Student: The target is mitochondrial methylmalonyl-CoA epimerase: MFHALSPMWRGAAKCWARALPTLSKTSSLPSRFFSEWKLGKLNHIAIATTDVNKAGAFYRDVLGATVSPVQPLPEHGVSVVFVELQNKSKIELLEPLGDTSPIQNFLSKNPGGGVHHICLEVSDIAKAVAHLRKQNVRTLTETTKIGAHGKPVMFLHPKDCNGVLIEIEQE

The starting binder is a nanobody: EVQLVESGGGLVQPGRSLTLSCAASGFTVSYSNMGWYRQAPGKQRELVAAIGVGGTYYADSVKGRFTISRDNAKNSIYLQMNSLRPEDTALYYCAADLRLSGITYWGQGTQVTVSS

Predicted starting complex, target first:
């Protein structure tokens, strides 16, 4: 039996929630004509796991991917392994690090691991956030945060994204 | 407890340089996402430069003129500001985004004034 990913994602989003709503309706033009910003490429898919070395070995030894060394990010509560894909997109394998990891609740509900979030690039994150709020898409924080790549990031509320935790990141 | 202390602000003439420092305590800067924001009178606070584990970011208005850096031994970050312009006049804040908690830690700010 096939099961949707929605229940697994809601737990992860609650760690960061500070939602703000907006409302808008547009005319006869396609709603994707955003003259001040555009959606870019898939930056990464983040996968939560209890054992980042074992997960990395699958991508390296079974799928033949290039896999980075383990990188501890203690101030973010995770260790990460990057799986390099064509077109510069990545899979990020995340293992909890320390006692207060933001992915711990996700793994409690998904002990085998799973897709935690996707990250999409945007050309102008301030304008993208303003537009998303007008479209009634809640953000998890009031302001953007500085991501691991040094770029501004924002997480979107998964209930407004068809059950998917979406991160947007400034190009 | 987390503290951020900025220093190095002051009055400078246009075209000159200034280095801001931010000393951190209560956490280690080497694995932290940190940045410099500025707020001019009557304007909203804006991100100027940021540094993470995997890279840096600069607002378009400062690219090529400002450089953010990290000194792990001093547990500090810096903002080197070159070719200063009057529109760079603002109160400059150091900030840290720790653990995907949604909480931003802020310093008290240091004033930079660029004027003849």

How does it sit?

Tutor: Every structure and outcome here is computed rather than measured. Numbering runs sequentially along each chain, not by an antibody scheme.

The binder gathers around the target's strand residue Ile146. Binder Asn33 and Asp97 hydrogen-bond to its backbone, while Leu47 and Ala50 pack against it. Nearby, binder Val53 and Gly54 form backbone hydrogen bonds with target Ala148. Elsewhere, binder Phe27 meets target Glu75, and binder Leu100 meets target Pro102.

Student: Does changing binder Tyr57 to Ala weaken or strengthen the association?

Tutor: It weakens it greatly, by prediction. This CDR2 tyrosine lies against target Lys151 and Pro152. Alanine yields no reliable pose, perhaps because a methyl group cannot cover that surface.

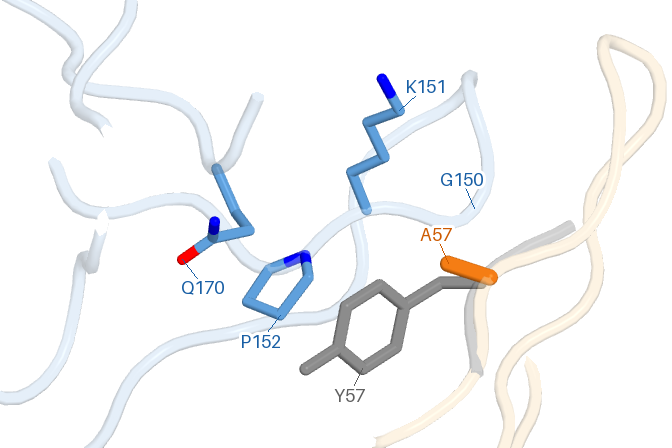
Tyr57 to Ala, overlaid on the earlier pose, with the old side chain gray, the new one orange, and target residues including Lys151 and Pro152 blue. Each close-up shows one of several predicted models, with close polar atoms joined by dashes; only those that persist from model to model count as bonds in the text.

Student: Does Tyr57 to Met make a better binder?

Tutor: No, a far worse one is predicted, again without a dependable pose. A flexible hydrophobic chain apparently cannot replace the flat ring against target Lys151 and Pro152. Tyrosine stays.

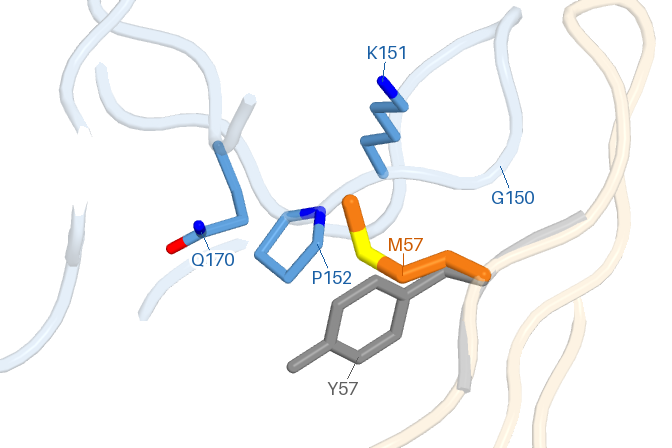
Tyr57 to Met, overlaid on the earlier pose, beside target Lys151 and Pro152.

Student: Would Leu98 to Arg disrupt binding?

Tutor: No, it greatly enhances predicted binding. This CDR3 leucine only grazes target Glu75. Arginine hydrogen-bonds to target Thr100 and the Glu75 backbone, and rests against His76. Its reach and hydrogen-bond donors probably suit this polar patch. This becomes the running best.

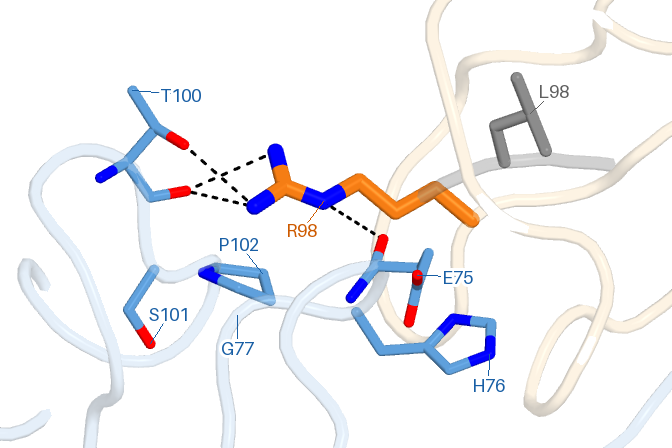
Leu98 to Arg, with target Glu75, His76 and Thr100.

Student: How does binding shift, if at all, with Thr28 to Leu?

Tutor: It hardly shifts in the prediction. This CDR1 position loses its side-chain hydrogen bond to target Glu75 but keeps its backbone one, so the hydroxyl seems dispensable. The substitution is not kept.

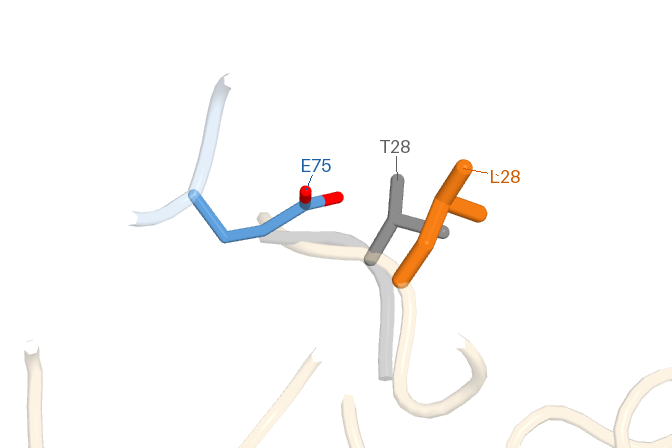
Thr28 to Leu, with target Glu75.

Student: Does Tyr31 to Asp weaken or strengthen the association?

Tutor: Neither, as modelled. This CDR1 residue trades packing against target Leu73 for Glu75 and retains its backbone hydrogen bond to His76, which may matter more than the side chain. Binder Tyr37 loses contact with target Ile146. The running best stands.

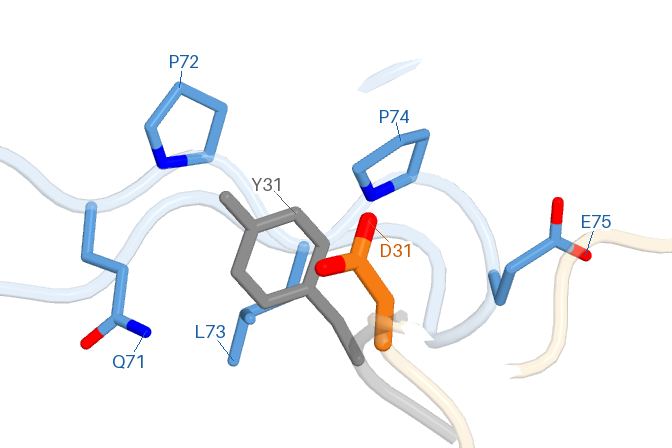
Tyr31 to Asp, with target Leu73, Pro74 and Glu75.

Student: Does Leu100 to Ile improve the binder?

Tutor: No, predicted binding is worse. In the running best, this CDR3 leucine touches target Pro102 and Phe155. Isoleucine keeps Pro102 but exchanges Phe155 for His117. Both side chains are hydrophobic, so shape probably matters.

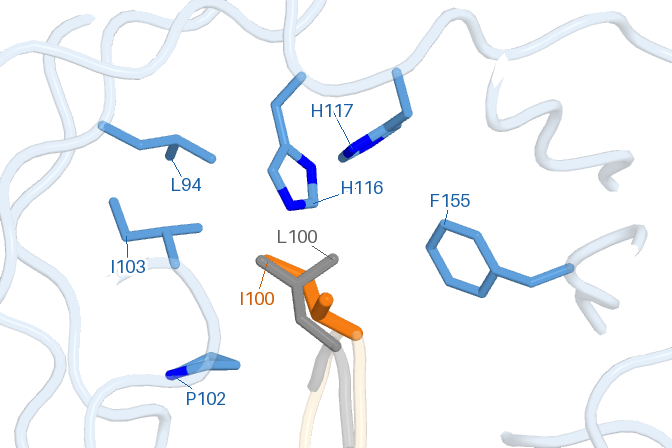
Leu100 to Ile, with target Pro102, His117 and Phe155.

Student: Would Leu100 to Asn disrupt binding?

Tutor: Yes, severe disruption is predicted. Asparagine leaves target Pro102 and Phe155 and only skims the region around Glu75, while binder Tyr31 loses its hold on target Leu73 and His76. A polar amide seems ill suited to the hydrophobic patch. Leucine stays.

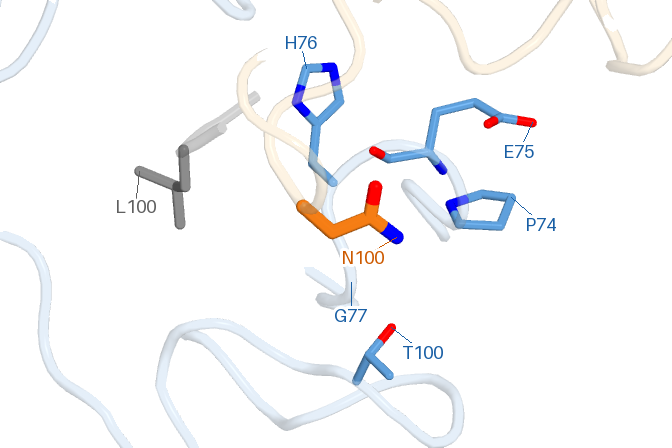
Leu100 to Asn, with the old binder overlaid on the new pose, near target Glu75, His76 and Thr100.

Student: Does Ser32 to Asn weaken or strengthen the association?

Tutor: It weakens the modelled association. This CDR1 serine brushes target Glu75 and His76. Asparagine gains a hydrogen bond to Glu75, but binder Arg98 loses its bonds to target Thr100, and binder Asn33 leaves target His76. The new bond may not repay disturbing those neighbours, and serine stays.

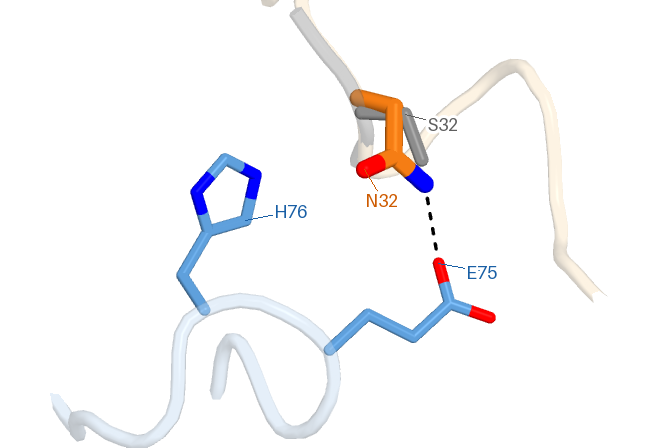
Ser32 to Asn, with target Glu75 and His76.

Student: How does binding shift with Arg98 to Ser?

Tutor: Sharply downward, by prediction. The hydrogen bonds to target Glu75 and Thr100 disappear, and His76 is scarcely touched. Serine is polar but short, and leucine is larger but nonpolar, suggesting that this position needs both reach and donors. Arginine stays.

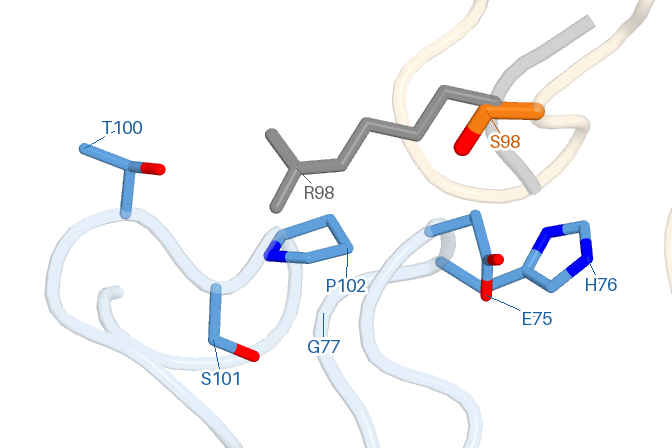
Arg98 to Ser, with target Glu75, His76 and Thr100.

Student: Does Arg99 to Pro make a better binder?

Tutor: Yes, it is predicted to. This CDR3 arginine hydrogen-bonds to target His44 and His76 and forms a salt bridge with Glu92. Proline instead packs against target Lys145 and Val153. Binder Leu100 gains target Val78, although binder Arg98 loses target His76 and Thr100, so those contacts appear negotiable. Proline may stiffen the loop in a useful shape. This is the new running best.

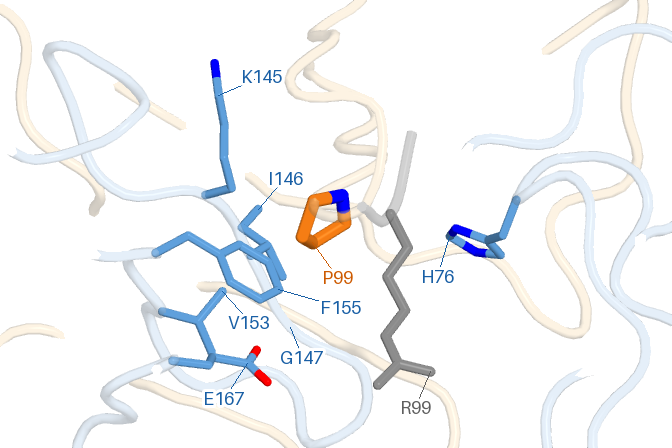
Arg99 to Pro, with target His76, Lys145 and Val153.

Student: Would Met34 to Ile disrupt binding?

Tutor: No, modelled binding looks undisturbed. Either residue at this CDR1 position makes only glancing contact with target Ile146. Binder Thr56 gains a backbone hydrogen bond with target His149, without evident benefit. Methionine stays.

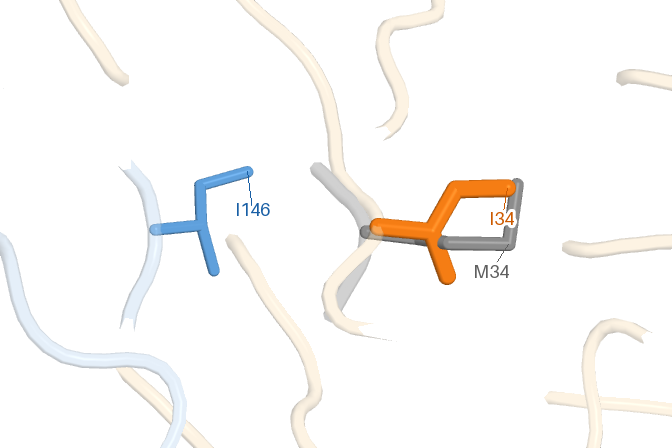
Met34 to Ile, with target Ile146.

Student: Can you tell me how binding shifts with Gly102 to Asp?

Tutor: Predicted binding falls steeply. This CDR3 glycine lightly touches target Thr141 and Lys145. With aspartate, Lys145 gains backbone hydrogen bonds from binder Asp102 and Ser101, plus a salt bridge with binder Asp97. However, binder Pro99 comes off that lysine, and binder Leu100 loses target Val78. Glycine may permit the loop shape that packing requires, and it stays.

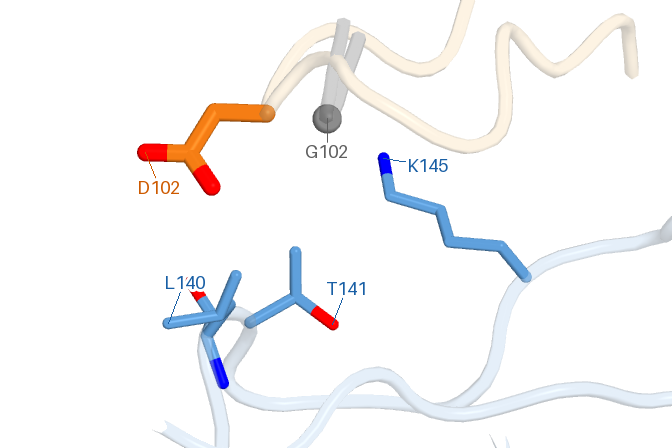
Gly102 to Asp, with target Leu140, Thr141 and Lys145.

Student: Does Met34 to Tyr weaken or strengthen the association?

Tutor: It is expected to weaken it greatly. Tyrosine, like methionine, hardly reaches target Ile146, so the contacts don't explain this trial. Possibly the nanobody's interior accommodates isoleucine but not a bulky ring. The running best stands.

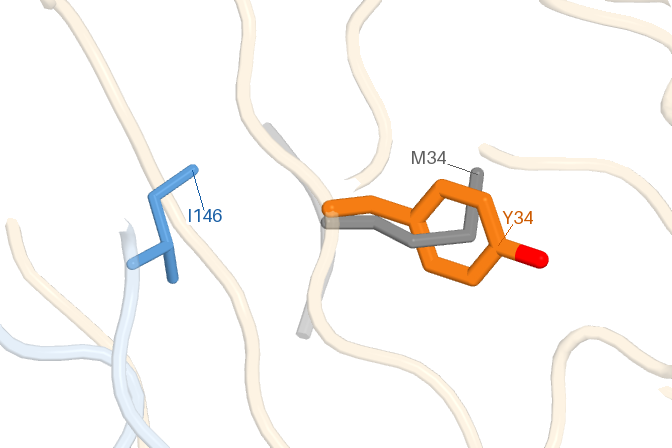
Met34 to Tyr, with target Ile146.

Student: Does Gly55 to Lys improve the binder?

Tutor: No, computed binding is worse. This CDR2 glycine skirts target Ala148 through Gly150. Lysine leans on target His149, but binder Gly54 loses its backbone hydrogen bond with target Ala148. The turn may depend on glycine's flexibility, and glycine stays.

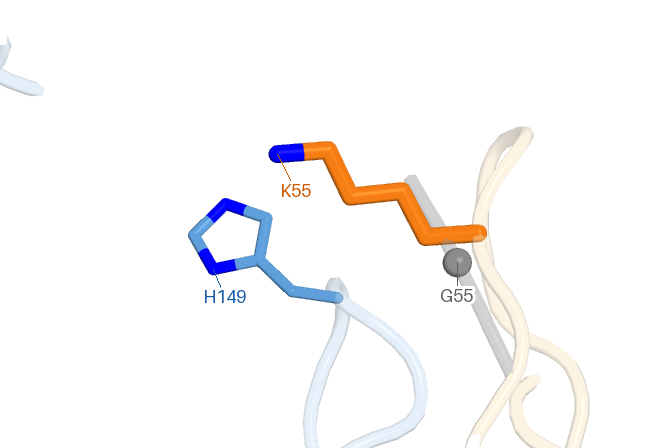
Gly55 to Lys, with target His149.

Student: Would Gly35 to Met disrupt binding?

Tutor: Yes, badly, in the prediction. This CDR1 glycine scarcely meets target Ile146. Methionine presses against it, but the pose shifts, and binder Phe27, Tyr31 and Asn33 lose contacts with target Glu75, His76 and Gly147, respectively. There is probably too little room for it, and it is not kept.

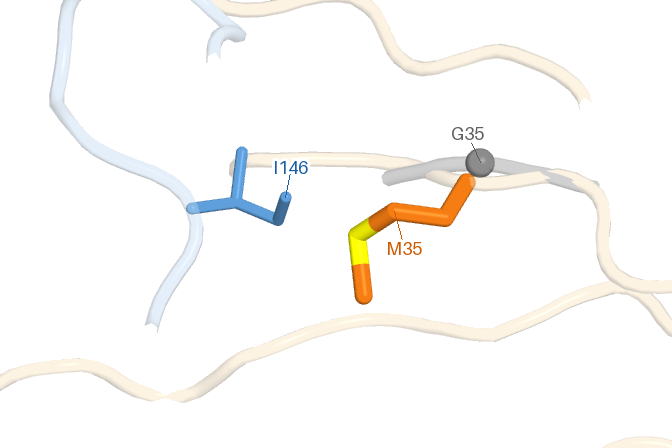
Gly35 to Met, with the old binder overlaid on the new pose, beside target Ile146.

Student: How does binding shift, if at all, with Gly54 to Tyr?

Tutor: Upward, as predicted. This CDR2 position keeps its backbone hydrogen bond with target Ala148, and the ring adds packing against target Phe82, Ala148 and His149. Binder Val53 also reaches target Leu73. Tyrosine seems to fill available space while preserving the backbone pairing, and it is carried forward.

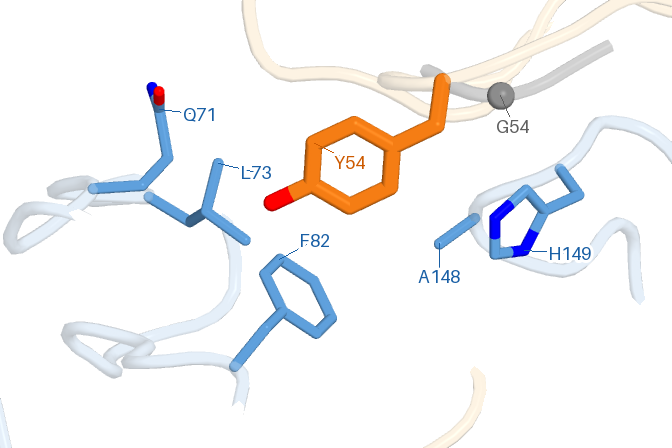
Gly54 to Tyr, with target Leu73, Phe82, Ala148 and His149.

Student: Which design is best overall?

Tutor: The one combining Leu98 to Arg, Arg99 to Pro and Gly54 to Tyr. Its interface is confidently modelled, and it is predicted to bind far better than the start.

Its sequence is: EVQLVESGGGLVQPGRSLTLSCAASGFTVSYSNMGWYRQAPGKQRELVAAIGVYGTYYADSVKGRFTISRDNAKNSIYLQMNSLRPEDTALYYCAADRPLSGITYWGQGTQVTVSS

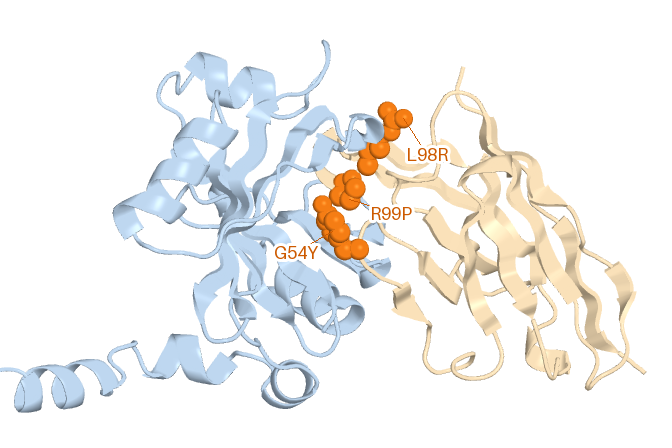
The final complex, with the target pale blue, the binder pale orange, and the binder's Tyr54, Arg98 and Pro99 side chains as orange spheres.

Student: What does this target want from a binder?

Tutor: The predictions favor a close fit along target Lys145 to Val153. Binder Asn33, Asp97, Val53 and Tyr54 hydrogen-bond to that backbone, while binder Tyr37, Leu47 and Ala50 surround target Ile146.

Around that core, they favor aromatic rings at binder positions 54 and 57, a long, positive arginine at 98 to pair with target Glu75, proline at 99, and leucine at 100 against target Val78, Pro102 and Phe155. Binder positions 28 and 31 seem more forgiving, with their backbone hydrogen bonds intact.

They argue against a bulky ring at binder position 34, asparagine at 32, a polar or differently branched residue at 100, and the larger side chains tried at glycines 35, 55 and 102, where each new contact comes at the expense of existing ones.